# Recognition of SoxY by a helical minibinder

The target was the sulfur oxidation protein SoxY from Epsilonproteobacteria.

Target sequence: MERREFLQVSGFAIATLMVGRIQIKADESDNEAIELSFQEAYADATEGAKKIIKNAKEMRLNIPDAPENGLVVPIEVEVEYPMEAGKYIKRIDVLTTKNRVNKVITAHYTPDNGKAYLYVNAKLGGTQDVVLLARTNDDIVFEARKHIKVALGGCG

Starting binder: QSSRQLQRAILIGLLELRNIYLGLDNPDPELDKRFAEEVEEALQRMKERLLKIKNLSPEDEEIVKKFVEAETPEEVLEVFKEVAEKQQ

Here is the predicted structure of the unmutated complex.
């Protein structure tokens, strides 16, 4: 089954299941709720996307592989892409995969920003992936993912 | 409660499959070669989530069996359609 066909057919099923969605309480931390928090943040960042380019070379990440302190993990990204009218990065999302809340930040851009750059400190509750999504004005998404080993987990 | 876990497990599985299909035709051909593996892995994760659910009604146990027997994304969607039609 091709991308377009699957996305068209599955979109109805996904929407139907999301109508019955129950709000996840902030202190709830079971594995399924954590996974759904990530999947919902990822789905929001990629809503209406035409394509995701995984392991995108445009994504220049600077994140320590094994930070000593999970409470303050520096995440830096610059997206190597034009910032011009008609061709620019309009949005960057920084996500985690195993925190209680997996959306770290959403940042919005216009060509006037000159570059698609972001620096943020994130709290990681333990060893997990950080997922970055950069969305073009034409709704192509560049994805980069990095596995981070945390010696001292943040309470997340 | 068990029905809520069932719906969540299916939703996560569908979202994982959606993300795989959005990633097709990657400029890196090594990633496209892994499409079948990623789909199989996502289907296995859905099966594992479903089989962990306890205290299911007989009706929900039958739904789980149908999803677990699905071997392709197309079959997952057909099972969902069948289940949705019975809920009317």
């Amino acid at each position: 089954m091709e991308r377009r066909e699957f996305l068209q057919v599955s979109g109805f099923a996904i929407a139907t299941l999301m109508v019955g969605r129950i709000q996840i309480k902030a202190d709830e931390s079971d594995n399924e709720a954590i996974e759904l928090s990530f999947q919902e943040a990822y789905a929001d960042a990629t809503e209406g996307a035409k394509k995701i380019i995984k392991n995108a070379k445009e994504m220049r990440l600077n994140i320590p592989d094994a930070p000593e302190n999970g409470l303050v993990v520096p995440i830096e990204v610059e997206v190597e892409y034009p910032m011009e009218a008609g061709k620019y990065i309009k949005r960057i999302d920084v996500l985690t995969t195993k925190n209680r809340v997996n959306k770290v930040i959403t940042a919005h851009y216009t060509p006037d920003n000159g570059k698609a750059y972001l620096y943020v400190n994130a709290k990681l509750g333990g060893t997990q992936d950080v997922v970055l999504l950069a969305r073009t004005n034409d709704d192509i998404v560049f994805e980069a993912r990095k596995h981070i080993k945390v010696a001292l987990g943040g309470c997340g | 409660q068990s029905s809520r876990q069932l719906q969540r497990a299916i939703l996560i599985g569908l979202l994982e499959l959606r993300n795989i299909y959005l990633g097709l035709d990657n400029p890196d051909p090594e990633l496209d070669k892994r499409f079948a593996e990623e789909v199989e892995e996502a289907l296995q994760r859905m099966k594992e989530r479903l089989l962990k659910i306890k205290n299911l009604s007989p009706e929900d146990e039958e739904i789980v069996k149908k999803f677990v027997e699905a071997e392709t994304p197309e079959e997952v969607l057909e099972v969902f359609k069948e289940v949705a039609e019975k809920q009317q």

All structures and effects described here were computed, by comparing predicted interfaces, and none was measured.

## The loop and the end of helix 1

The first design swapped D to T at binder position 25, where the loop aspartate formed a salt bridge with target R3 and a backbone hydrogen bond to target K51. Predicted binding weakened sharply, and the binder could no longer be placed reliably. Threonine lacks the charge, and its branching may also have strained the loop.

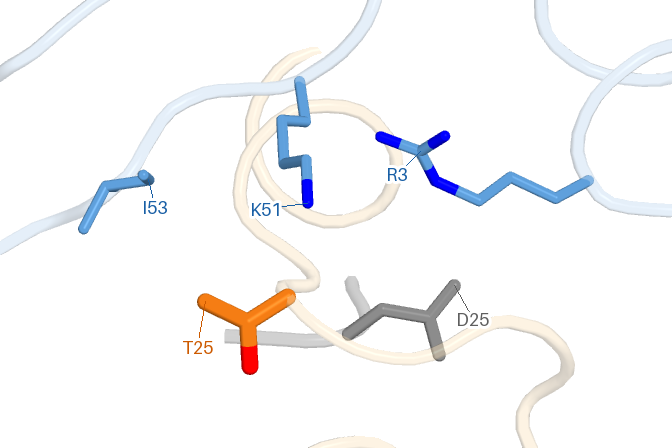
D to T at position 25 near target R3, K51 and I53, with the old side chain gray, the new one orange and target residues blue. Each close-up shows one of several predicted models, with close polar atoms joined by dashes; the text follows the consensus of the predictions, so the two can differ.

The next design combined N to K at position 19 with E to A at position 74. N19 had hydrogen-bonded to target Q39 and rested against Y42, while E74 bonded to the backbone of target M1. This was a poorer predicted binder than the incumbent, still the starting design. Both hydrogen bonds vanished, and K19 lay near target R145, so lost bonds or repulsion could have been responsible.

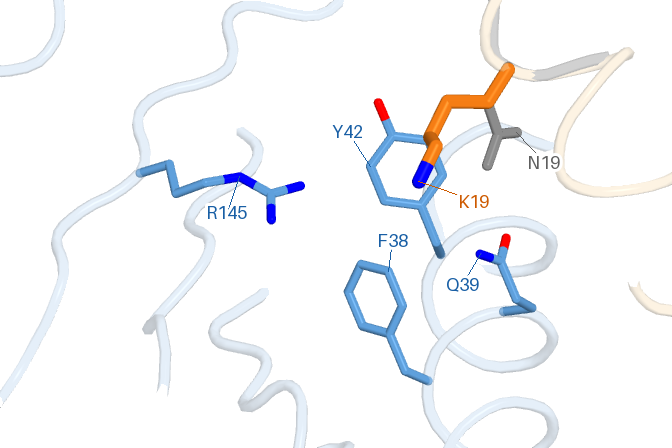
N to K at position 19, with target F38, Q39, Y42 and R145.

D to R at position 25 again replaced the aspartate paired with target R3. The swap was predicted to weaken binding greatly, leaving no dependable arrangement. A positive charge probably sat badly beside target R3 and K51, though the threonine result suggested that losing aspartate was enough.

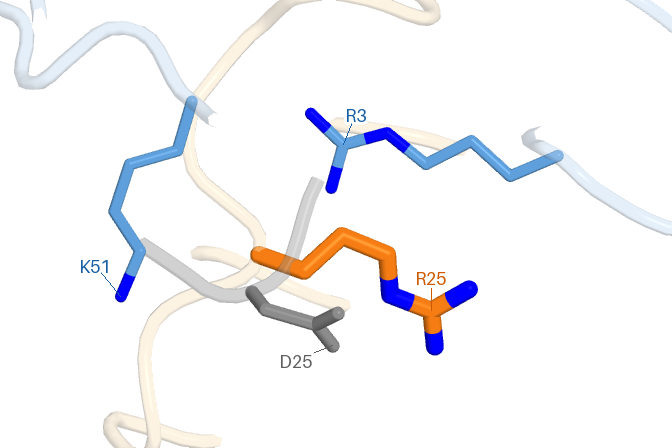
D to R at position 25, beside target R3 and K51.

Another design joined I to T at position 10, which touched target L17, with D to T at position 25, the partner of target R3. It was a far poorer predicted binder, with an uncertain position on the target. Since T25 alone had done the same, little could be learned about position 10.

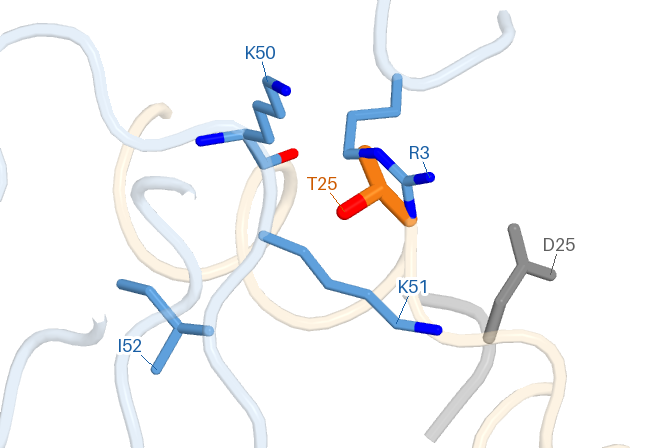
D to T at position 25, overlaid on the earlier pose with target R3, K50, K51 and I52.

## Polar side chains of helix 1

Binder R18 lay against target L7 and I14 and hydrogen-bonded to T46, including its backbone. Swapping R to Y at position 18 weakened predicted binding severely, and no trustworthy complex emerged. A rigid ring presumably could not reproduce arginine's flexible stem and hydrogen-bonding tip.

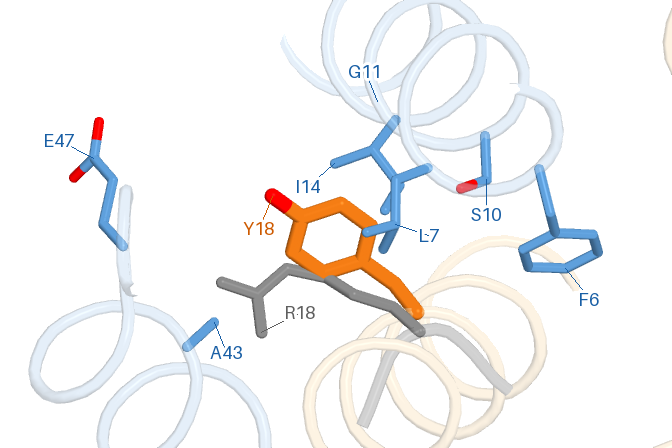
R to Y at position 18, among target L7, S10, I14 and A43.

R to N at position 4 came with N to S at position 19. R4 had only grazed target I22 and E28, whereas N19 engaged target Q39 and Y42. The pair was predicted to strengthen binding, and this design became the incumbent. N4 met target I24, and S19 hydrogen-bonded to target Y42 and K54, also reaching K54 through its own backbone. The short serine may have allowed a closer approach, but neither swap was tested alone.

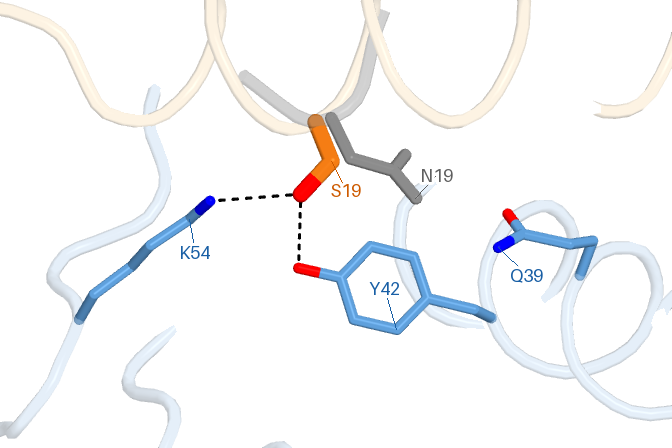
N to S at position 19, with target Q39, Y42 and K54.

## Helix 4 and the target's N-terminus

P to I at position 73 replaced a proline that leaned on target F6. The result was a better predicted binder and the new incumbent. I73 settled against target M1, binder A84 gained target A13 and T16, and binder L24 gained target E2, although binder Q7 and I10 drew away from target L17. The larger hydrophobic side chain may have reseated helix 4 along the target's N-terminal helix.

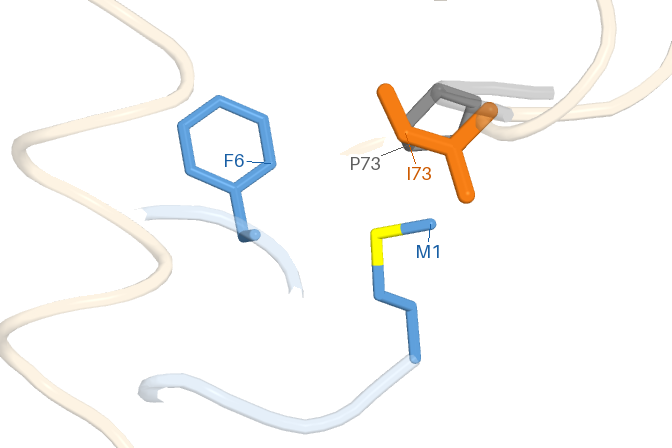
P to I at position 73, near target M1 and F6.

The following design carried L to Y at position 24 and L to I at position 77. L24 had touched target E2 and R3, with a backbone hydrogen bond to R3, and L77 had covered target M1, F6 and V9. Predicted binding fell steeply, and the binder's placement became doubtful. Either a bulky ring in the loop or altered branching in the helix could have spoiled the fit.

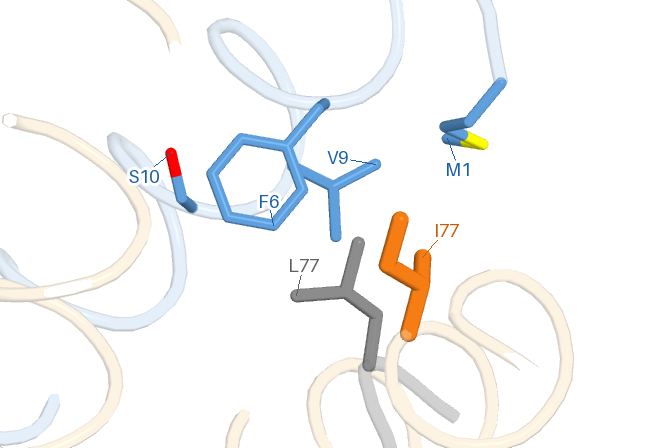
L to I at position 77, facing target M1, F6, V9 and S10.

## The binding face of helix 1

L to F at position 22 changed a leucine that nestled against target L7 and I52 and shared a backbone hydrogen bond with I52. This was a much poorer predicted binder, lacking a credible docked structure. The ring was probably too large for the space between the target's helix and strand.

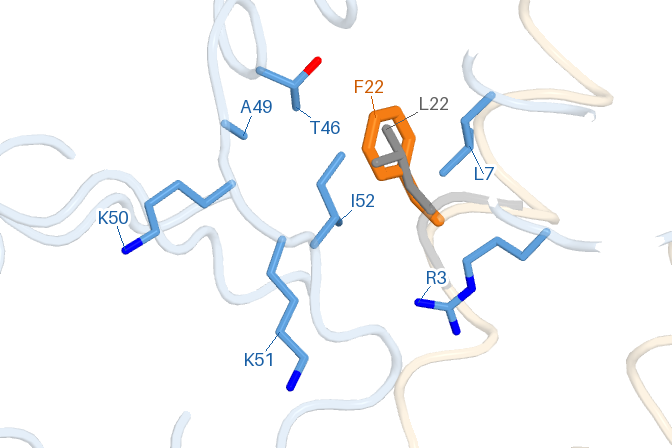
L to F at position 22, surrounded by target R3, L7, T46 and I52.

L to I at position 11 was paired with S to M at position 19. L11 had contacted target L17, M18 and L36, and S19 had bonded to target Y42 and K54. Together the swaps were predicted to weaken binding. I11 no longer reached L36, while M19 lay against target F38 and Y42 without serine's hydrogen bonds. Either loss might have mattered.

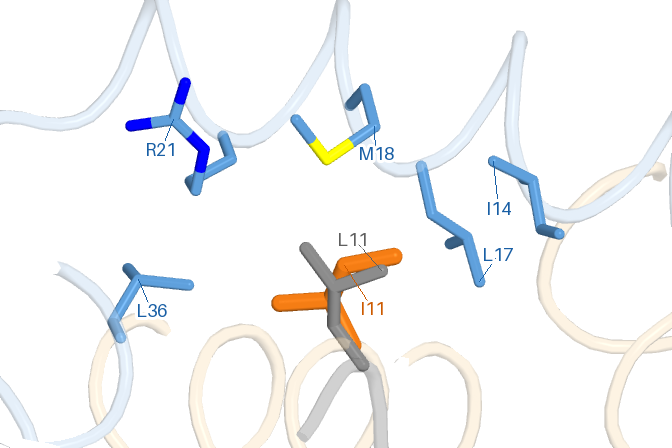
L to I at position 11, with target I14, L17, M18 and L36.

Binder L15 rested on target Q39. With L to S at position 15, predicted binding became much weaker. Serine still touched Q39, and binder R8 gained a salt bridge to target E28, while binder L24 and L31 lost target E2 and N55, respectively. These shifts did not readily explain so large an effect; reduced hydrophobic burial was one possibility.

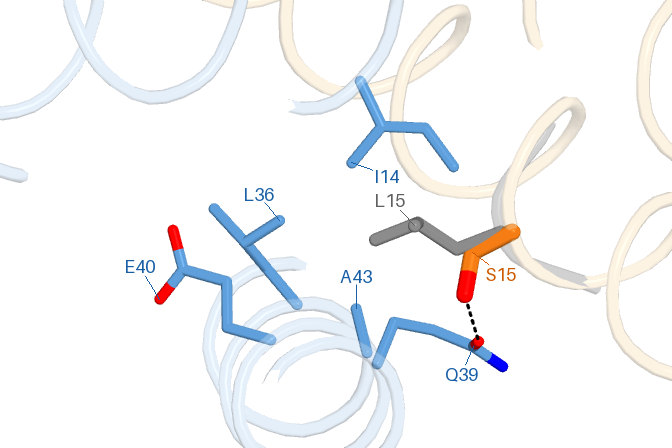
L to S at position 15, near target I14, L36, Q39 and A43.

R to G at position 18 and N to W at position 26 replaced the residues hydrogen-bonded to target T46 and to the backbone of target K54, respectively. The design was a far poorer predicted binder and found no convincing orientation. As with tyrosine, losing arginine's bonds was a plausible cause, though a loosened helix or the tryptophan's bulk could have contributed.

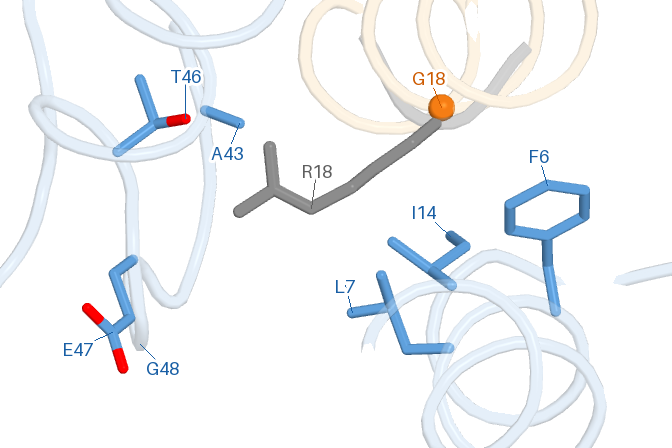
R to G at position 18, overlaid on the earlier pose with target I14, A43 and T46.

## The rim of the interface

One design coupled D to E at position 28, which brushed target N55, with E to V at position 74, which lay on target M1. Binding was predicted to weaken considerably. E28 held no lasting contact, V74 scarcely reached M1, and binder L24 lost its packing against target E2 and R3. The grip on the target's N-terminus may have slackened, through either swap.

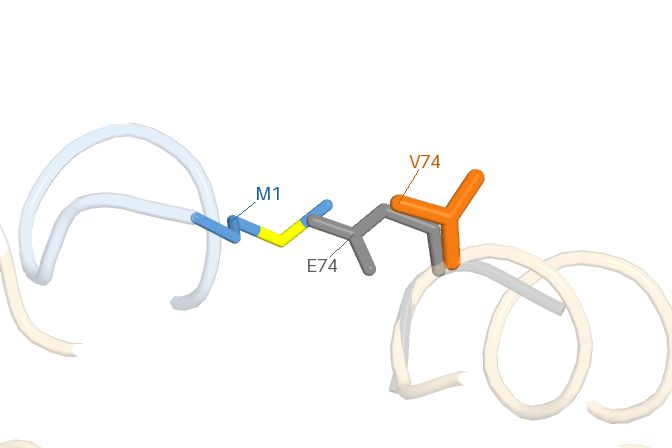
E to V at position 74, beside target M1.

N to R at position 4 restored the original residue, alongside I to A at position 10. N4 had touched target I24, and I10 only skimmed target L17. This better predicted binder took over as the incumbent. R4 and A10 made only marginal contact, but binder L15 gained target A43, and binder Q87 reached target L17 and bonded to the backbone of T16. The benefit seemed indirect, perhaps from helices settling around the smaller alanine, and could not be assigned to one swap.

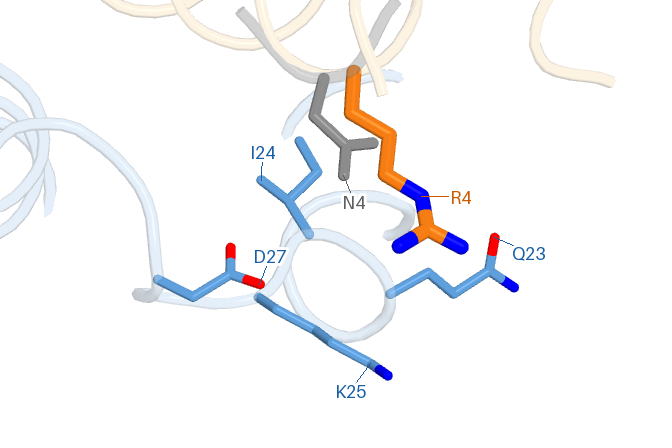
N to R at position 4, with target Q23, I24, K25 and D27.

## Around the loop and helix 2

L to A at position 22 was combined with R to W at position 49. L22 had contacted target R3, L7 and I52, and R49 formed a salt bridge with target E32. Predicted binding dropped heavily, with no well-defined complex. Alanine may have underfilled a site that phenylalanine overfilled, but the salt bridge was removed too.

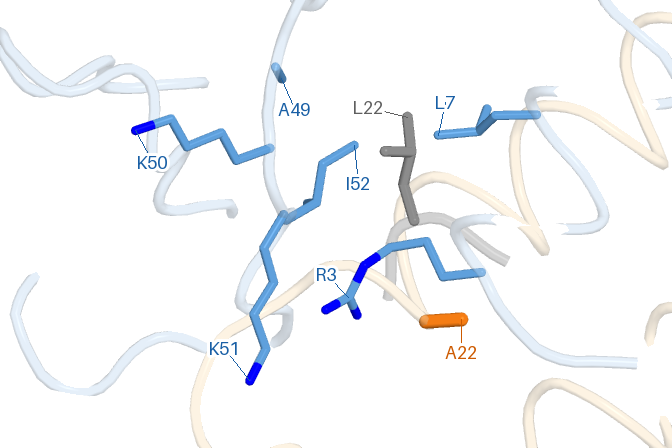
L to A at position 22, overlaid on the earlier pose with target R3, L7 and I52.

L to F at position 24 and R to M at position 49 altered the leucine against target E2 and R3 and the arginine paired with target E32. The outcome was a much poorer predicted binder. F24 retained only the backbone bond to R3, M49 hardly met E32, and binder A84 and E85 left target F12. Lost loop packing and lost charge pairing were both plausible causes.

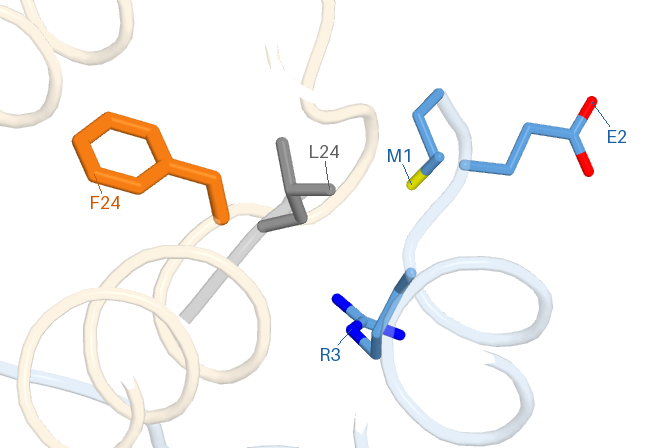
L to F at position 24, near target M1, E2 and R3.

L to I at position 17 accompanied Y to H at position 21. Both original residues lay against target F6, and Y21 also touched target M1. The swaps were predicted to weaken binding greatly, and the binder's location became unreliable. Changed branching or a smaller, more polar ring may have disrupted the hydrophobic cover over F6.

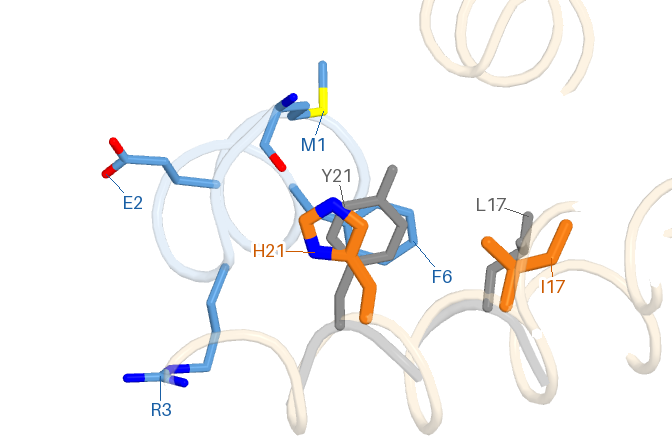
L to I at position 17 and Y to H at position 21, overlaid on the earlier pose with target M1, E2, R3 and F6.

## The interface as a whole

The best design was the last incumbent, a far better predicted binder than the start, with a confidently modelled interface. It carried I to A at position 10, N to S at position 19 and P to I at position 73.

Final binder: QSSRQLQRAALIGLLELRSIYLGLDNPDPELDKRFAEEVEEALQRMKERLLKIKNLSPEDEEIVKKFVEAETIEEVLEVFKEVAEKQQ

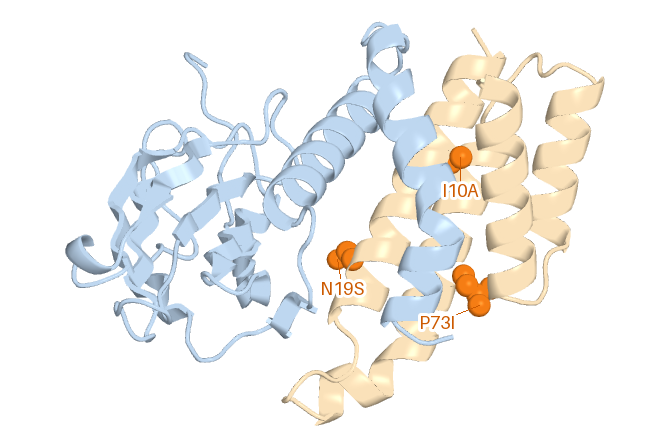
The final complex, with the target pale blue, the binder pale orange and side chains that differ from the start as orange spheres.

The predictions favored a hydrophobic face with precisely placed polar groups. Single swaps supported binder L15 against target Q39 and A43, R18 bonding to target T46, L22 between target L7 and I52, and I73 on target M1. They also supported D25, although its salt bridge to target R3 was absent from the final model.

Paired swaps pointed less firmly to a small polar residue at binder position 19, facing target Y42 and K54, and to retaining binder R49 opposite target E32. They likewise favored keeping binder L11 on target L17, M18 and L36, and binder L17, Y21, L24, E74 and L77 around the target's N-terminus. Alanine was acceptable at binder position 10.

The changes to avoid, by these predictions, were aromatic rings at binder positions 18 and 22, serine at 15, and threonine or arginine at 25, and probably also rings at 24 and long side chains at 19.